Side-chain changes in a minibinder against a DUF4905 protein

A phenylalanine lay on a strand of the target, a DUF4905 domain-containing protein from Chryseobacterium, where it met both the first helix and the third strand of a 71-residue minibinder. All structures and shifts in binding described here were computed, and none was checked by experiment.

Target sequence: MTQAEILNMIDDELLMEDITTELNEQKIIWRDHLGIENSINIHQTAVNNDGTIAWWQYNELGKEQVRIKLKEKTVITWKPPITSLEQTLFRDGLLYFYENYLIIKYKDKHYQRLFIFNIKTFETEEIIINALTIQVKIAGNELFVAGLYSDEEFIKITMHPNRLERENIDEEYLNKRNIKFD

Starting binder sequence: MKESDLTPEEKKVLEELEKLMEEYVEASGKDVTLKPFIKIRENYVTVGVELERKREDGKGYPIIIERTLKR

Predicted structure:
Amino acid sequence: MTQAEILNMIDDELLMEDITTELNEQKIIWRDHLGIENSINIHQTAVNNDGTIAWWQYNELGKEQVRIKLKEKTVITWKPPITSLEQTLFRDGLLYFYENYLIIKYKDKHYQRLFIFNIKTFETEEIIINALTIQVKIAGNELFVAGLYSDEEFIKITMHPNRLERENIDEEYLNKRNIKFD
Amino acid sequence: MKESDLTPEEKKVLEELEKLMEEYVEASGKDVTLKPFIKIRENYVTVGVELERKREDGKGYPIIIERTLKR
């Protein structure tokens, strides 16, 4: 999505003020109705087919959080579990939609963490994998996860409408399925 | 902030959010706390509910559901 399309989806519902863009149009900065400065990197947003949009922002305490604007103008705030100190806004935060599931990846201290949030049931599940870095790939209703610490670990998550099914897999399985991580 | 400070429309929205969350709590069968809130500014009002679910490990993932209406 372009910056202009993101602005149009968010602006009317969040009463955005003082909108600016950075030179290369990679970042949108605005002040919300609470007087808090927000910024979005377009690579750190997600849009679902029904027009639901999710993005990372700072809250009024300077902490990072995920905001999700639904079609009916309701906004959900998801607060990342954090064990560490201050984090750079949006730097390593990634968001992906599959239907009502929002896949959330971010760095907490030295380790990447992966969560799946259901925007209809409000259930959050952490996908536990021993990893300094995590790569993800969505194919249909399947989320493929690779974690790297000393060795690589691979997981497949099948995203059923009302539950997540976890299966340990290996590199041979990925190769047979032609799964390539970005 | 008190509910009496809201317009009828604003009260209706807050009631809708609370009802949605209460239905979710009943359906989930889990120990959940609902904390309604109101934020009033010169030109707009935000109403919402904070939902906190307890996990077996004692940690929660607080979720906030809100709407903002112009005045």
């Amino acid at each position: 999505m372009t910056q202009a399309e993101i602005l149009n989806m968010i602006d009317d519902e969040l009463l955005m003020e003082d909108i600016t863009t950075e030179l290369n149009e990679q970042k949108i900065i605005w002040r919300d109705h609470l007087g808090i400065e927000n910024s979005i990197n377009i690579h750190q947003t997600a849009v679902n087919n029904d027009g639901t949009i999710a993005w990372w922002q700072y809250n009024e305490l300077g902490k990072e959080q995920v905001r999700i604007k639904l079609k009916e103008k309701t906004v959900i705030t998801w607060k990342p579990p954090i064990t560490s100190l201050e984090q750079t806004l949006f730097r390593d935060g990634l968001l992906y939609f599959y239907e009502n599931y929002l896949i959330i990846k971010y760095k907490d201290k030295h380790y990447q963490r992966l969560f799946i949030f259901n925007i209809k049931t409000f259930e959050t599940e952490e996908i536990i994998i021993n990893a300094l870095t995590i790569q993800v790939k969505i194919a249909g209703n399947e989320l493929f996860v690779a974690g790297l610490y000393s060795d690589e670990e691979f997981i497949k998550i099948t995203m059923h409408p009302n539950r997540l099914e976890r299966e340990n897999i290996d590199e041979e399985y990925l190769n047979k399925r032609n799964i390539k991580f970005d | 902030m008190k509910e009496s400070d809201l317009t009828p429309e604003e009260k209706k929205v807050l009631e809708e959010l609370e009802k949605l969350m209460e239905e979710y709590v009943e359906a989930s069968g889990k120990d959940v706390t609902l904390k309604p809130f109101i934020k009033i500014r010169e030109n707009y009002v935000t109403v919402g509910v904070e939902l906190e679910r307890k996990r077996e490990d004692g940690k929660g993932y607080p979720i906030i559901i809100e709407r903002t209406l112009k005045r």

Each trial altered the current lead, meaning the best binder so far, and was judged against it.

Trial 1 made Glu66Ile in the third strand, where the glutamate had touched target Val75 and shared a backbone hydrogen bond with it. By the model, the variant was far less likely to bind. No reliable pose emerged. Isoleucine has the same backbone groups, so the side chain's charge or shape probably mattered.

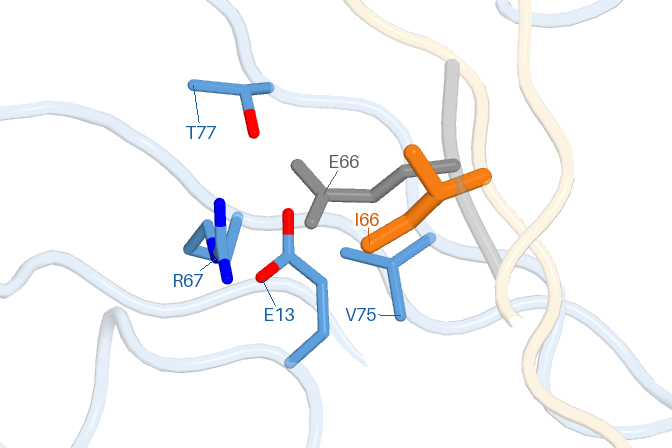
Glu66Ile near target Val75 and Thr77, with the old side chain gray, the new one orange and target residues blue. Each close-up shows one of several predicted models, with close polar atoms joined by dashes; a bond that most other predictions lack is treated as absent in the text.

Trial 2 combined Met21Trp + Tyr61Ala. The helix methionine had rested on target Phe122, and the loop tyrosine on target Pro81, Phe115 and Thr124. The pair scored as inferior. Trp21 still met Phe122, but Ala61 only grazed Pro81, suggesting that a methyl group could not cover the ring's patch.

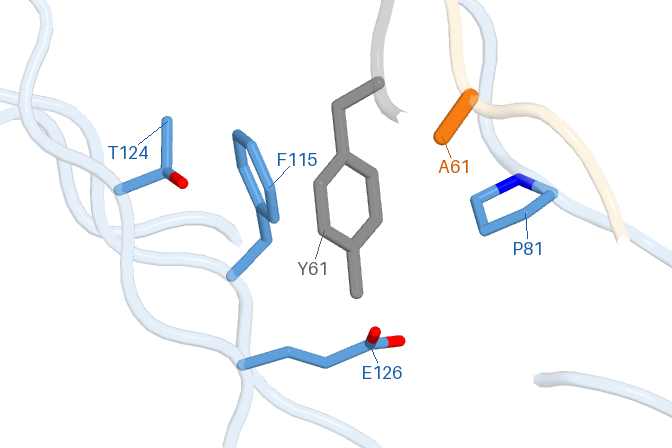
Tyr61Ala beside target Pro81, Phe115 and Thr124.

Trial 3 introduced Thr7Asn + Tyr24Ile + Lys39Glu. Only the helix tyrosine had made substantial contact, lying against target Thr121 and Phe122 and hydrogen bonding to the former's backbone. This design was superior by the score and became the current lead. The pose shifted, with binder Ile24, Ala27 and Leu51 now against Phe122. A smaller hydrophobic residue may have let them settle around that ring.

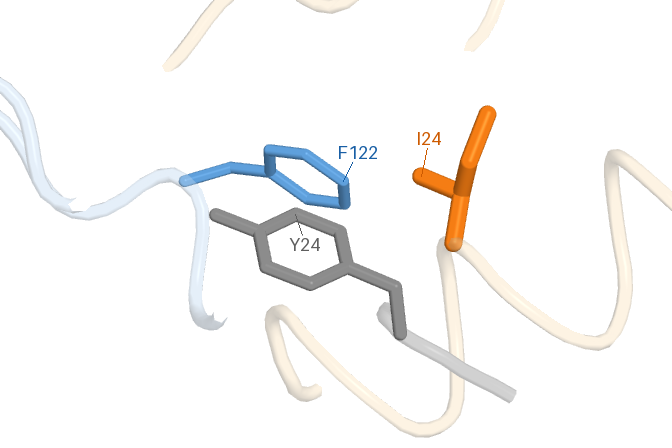
Tyr24Ile at target Phe122, with the old binder laid onto the new pose.

In trial 4, Phe37Ile + Ile65Gly replaced a phenylalanine without steady target contact and an isoleucine touching target Ile76 and Phe122. Binding became far less likely, by the model, and no dependable pose was found. Glycine probably removed hydrophobic packing and loosened the strand, although its effect was not isolated.

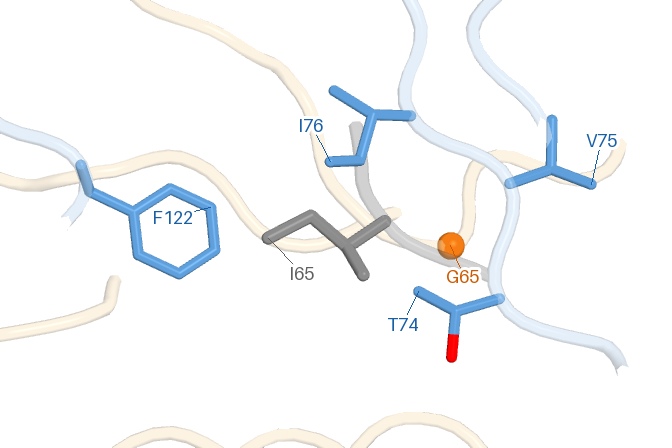
Ile65Gly beside target Ile76 and Phe122.

Trial 5 made Gly60Ser at a loop position that had brushed target Pro81. The model judged it more likely to bind, and it was carried forward. Serine made no lasting contact, but binder Tyr61 regained target Phe115, and binder Lys59 and Tyr61 formed polar contacts with target Glu126. Replacing flexible glycine may have positioned these neighbors better.

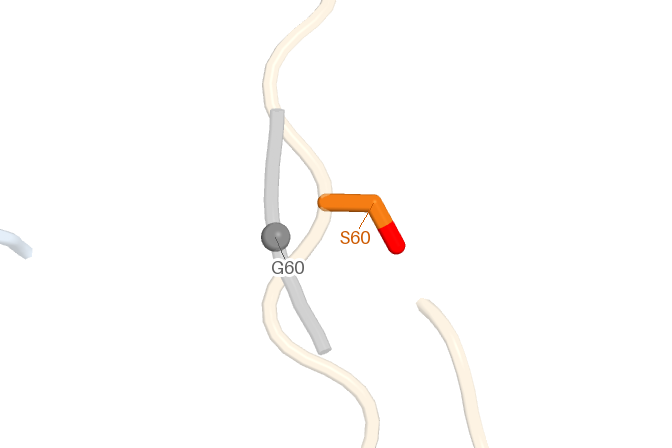
Gly60Ser, with the old binder laid onto the new pose and no target residue close enough to draw.

Trial 6 tested Lys19Asn + Lys59Gln + Ile63Leu. Lys19 had grazed target Glu72, Lys59 had paired with target Glu126, and Ile63 had touched target Ile76, Trp78, Phe117 and Phe122. The result was inferior by the score. Leucine kept those partners while Gln59 lost the salt bridge, a plausible but unproven cause.

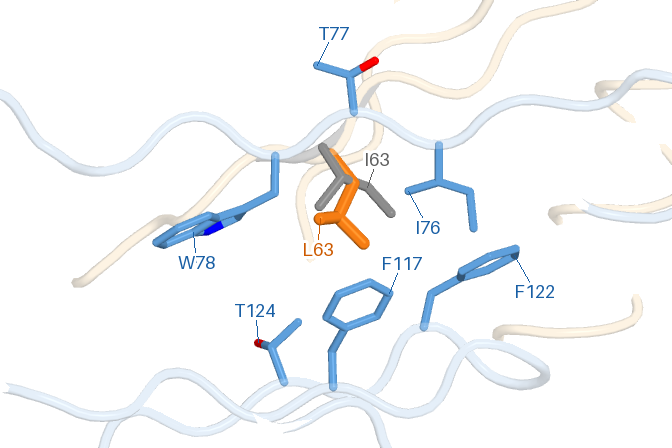
Ile63Leu among target Ile76, Trp78, Phe117 and Phe122.

Trial 7, Lys2Ser + Ile63Gln, changed a lysine with no steady partner and the same isoleucine. Superior by the score, it became the current lead. Gln63 retained target Ile76, Trp78 and Phe117, while binder Tyr61 reached target Thr124 and the loop's bonds to target Glu126 disappeared. These contacts did not clearly explain the gain.

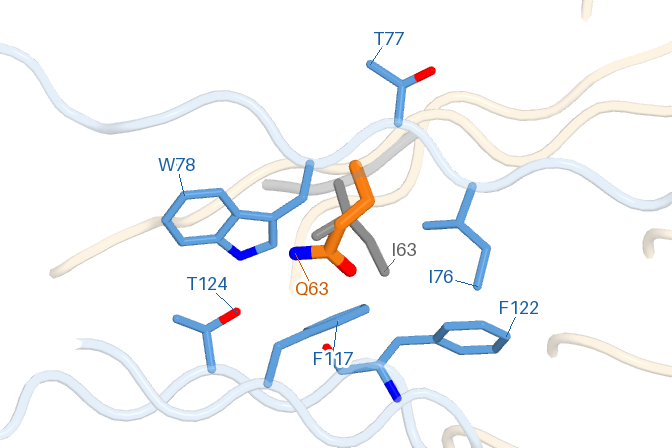
Ile63Gln among target Ile76, Trp78 and Phe117.

Trial 8 placed Ile24Pro in the helix, where isoleucine had leaned on target Phe122. The model rated this far less likely to bind. Proline touched target Thr121 and Phe122, but binder Arg41 lost target His33. Lacking a backbone amide hydrogen, proline may have distorted the helix and disturbed the wider fit.

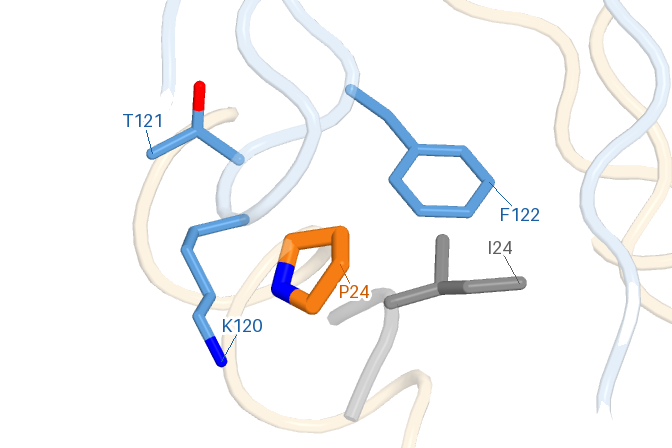
Ile24Pro near target Thr121 and Phe122, with the old binder laid onto the new pose.

Trial 9 joined Gln63Tyr + Glu66Thr, at positions touching the target's Trp78 patch and Val75 backbone, respectively. By the score it was far inferior. Thr66 kept the backbone bond, Tyr63 exchanged target Ile76 for Thr124, and binder Arg55 and Tyr61 both lost Thr124. The bulky ring may have displaced them, though losing the glutamate could also have contributed.

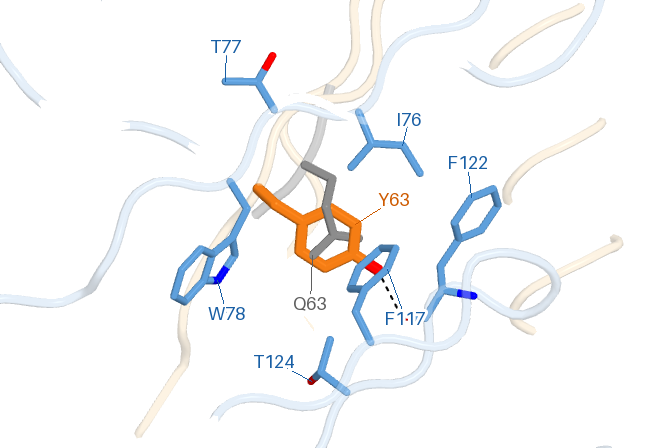
Gln63Tyr beside target Trp78, Phe117 and Thr124.

Trial 10 made Leu20Lys + Ile65Gly. The leucine had no steady target contact, whereas the isoleucine still bridged target Ile76 and Phe122. This pair was far less likely to bind, by the model, and could not be placed reliably. Getting the same result with a different companion change strengthened the case against glycine here.

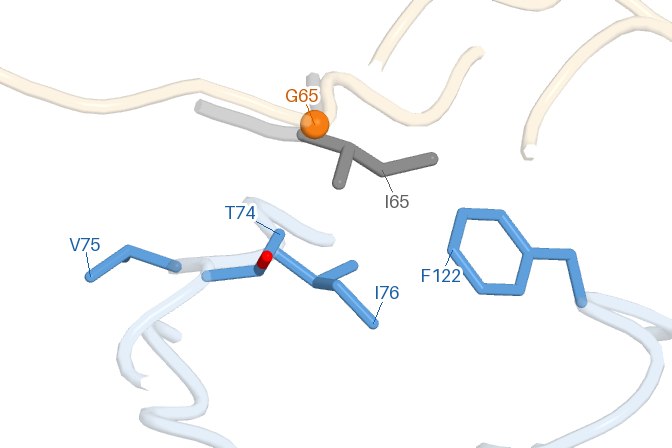
Ile65Gly near target Val75, Ile76 and Phe122.

In trial 11, Tyr61Leu replaced the ring lying on target Pro81, Phe115 and Thr124. The variant scored as inferior. Leucine touched the same residues, but binder Arg55 lost its bonds to target Thr124 and Glu125. The broader tyrosine may have supported the surrounding loop better.

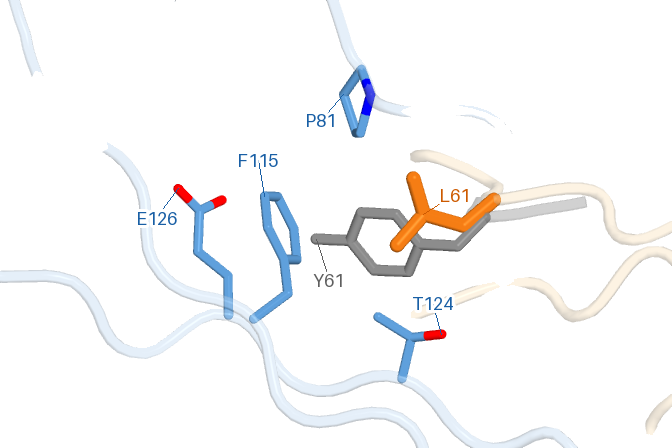
Tyr61Leu against target Pro81, Phe115 and Thr124.

Trial 12 brought together Asn43Lys + Arg55Glu + Glu66Tyr. Asn43 had lacked a steady partner, Arg55 had bonded to target Thr124 and Glu125, and Glu66 to target Val75. The model found binding less likely. Both backbone hydrogen bonds survived, but the Glu125 salt bridge did not. Reversing a charge beside an acidic residue was one possible cause.

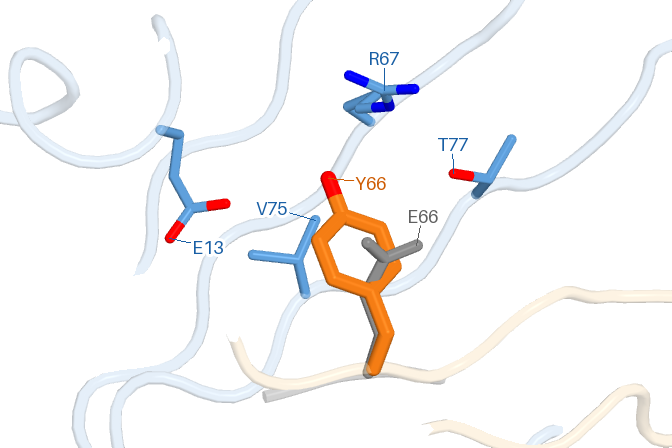
Glu66Tyr near target Val75 and Thr77.

Trial 13 tried Tyr61Lys, again at the ring covering target Pro81, Phe115 and Thr124. The variant was far less likely to bind, by the model, and gave no trustworthy pose. A flexible, charged side chain presumably suited this largely nonpolar patch poorly.

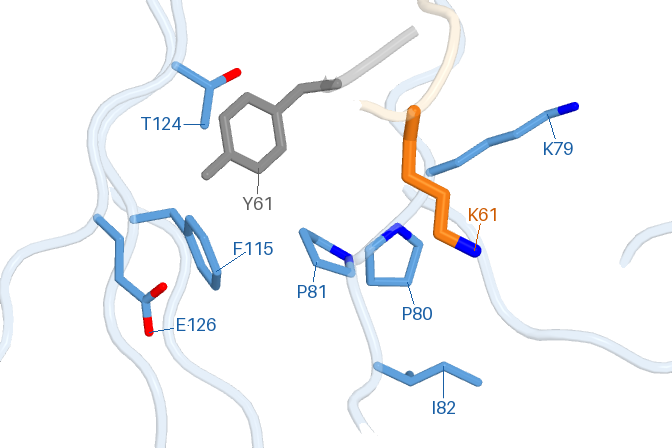
Tyr61Lys near target Pro81, Phe115 and Thr124.

Trial 14 combined Lys19Glu + Ser60Pro + Gln63Ile. Only the glutamine had held steady contacts, with target Ile76, Trp78 and Phe117. The score marked the combination as far inferior. Ile63 touched only Phe117, and binder Arg55 lost its bonds. Since isoleucine had fitted in earlier leads, a loop reshaped by proline may have shared the blame.

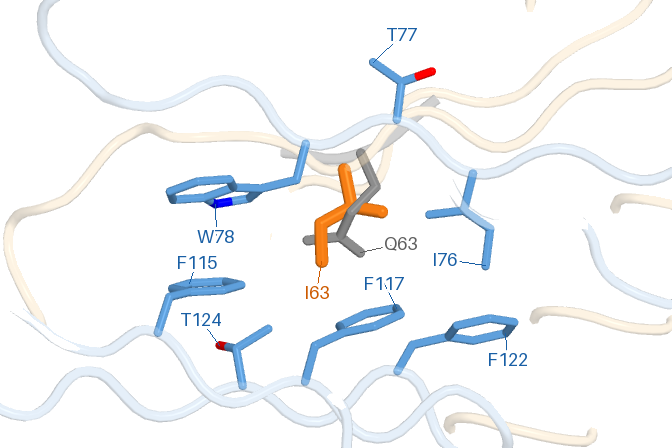
Gln63Ile near target Ile76, Trp78 and Phe117.

Trial 15 made Thr68Phe, where the threonine had only skimmed target Lys73. By the model, binding was about as likely as before, so the current lead stayed. Phenylalanine reached target Leu14 and Val75 and formed a backbone bond with Lys73, while binder Arg67 lost its packing on target Thr74. The gains and loss may have cancelled.

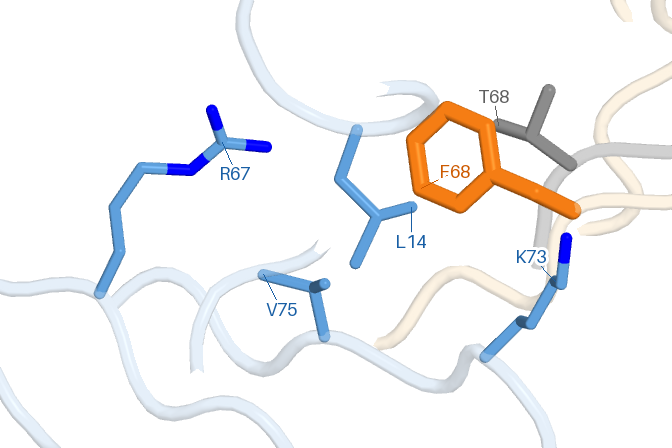
Thr68Phe beside target Leu14, Lys73 and Val75.

Trial 16 tested Ser28Leu + Arg67Asn. The serine had lightly touched target Thr121 and Phe122, and the arginine had lain against and hydrogen bonded to target Thr74. The design was far inferior by the score. Asn67 met target Lys73 instead, and binder Arg41 lost target His33. Asparagine was perhaps too short to replace arginine, although the leucine could also have interfered.

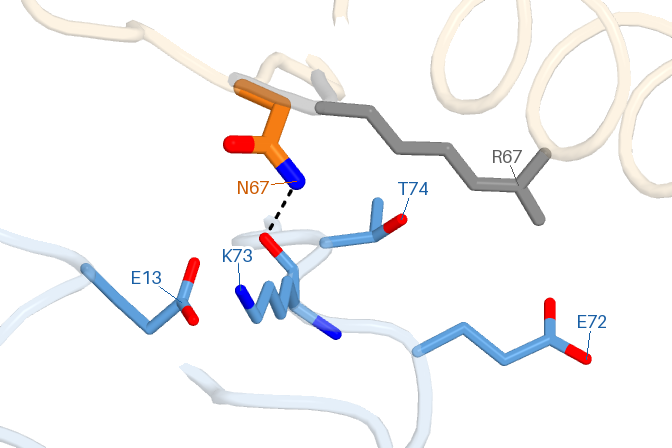
Arg67Asn beside target Lys73 and Thr74.

Trial 17, Ile24Tyr, restored the starting residue where isoleucine touched target Phe122. The model made it far less likely to bind. Tyrosine still met Phe122, but the pose shifted, separating binder Arg41 from target His33 and binder Gln63 from target Ile76. This single change supported the inference that isoleucine had contributed to the gain in trial 3.

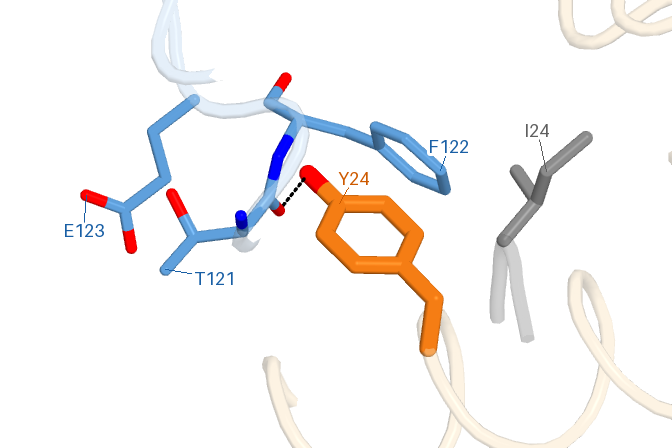
Ile24Tyr near target Thr121 and Phe122, with the old binder laid onto the new pose.

The best design overall came from trial 7 and carried Lys2Ser + Thr7Asn + Tyr24Ile + Lys39Glu + Gly60Ser + Ile63Gln. It was far superior to the start by the score, and its interface was predicted with confidence.

Final binder sequence: MSESDLNPEEKKVLEELEKLMEEIVEASGKDVTLKPFIEIRENYVTVGVELERKREDGKSYPQIIERTLKR

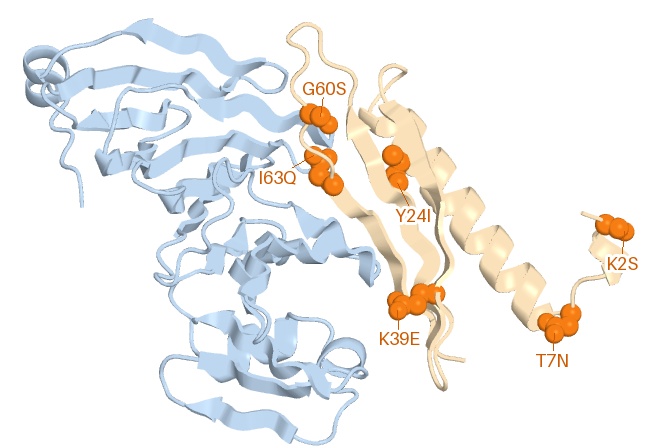
The whole final complex, with the target pale blue, the binder pale orange and side chains that differ from the start as orange spheres.

The predictions favored a binder whose third strand paired, through the backbones of Ile64 and Glu66, with target Thr77 and Val75. Around target Phe122 they favored aliphatic side chains, supplied by binder Ile24, Leu51 and Ile65. Tyrosine was the best residue tried at binder position 61, with serine preferred to glycine before it. Glutamine at 63 appeared to suit the target's Trp78 patch, though it was never tested alone. Binder arginines at 41, 53, 55 and 67 added polar contacts with target His33, Thr121, Glu125 and Thr74, respectively.

The predictions disfavored proline or tyrosine at binder position 24, leucine and especially lysine at 61, and isoleucine in place of Glu66. Combined changes also argued, less directly, against glycine at 65, proline at 60, tyrosine at 63, and giving up the arginines at 55 and 67.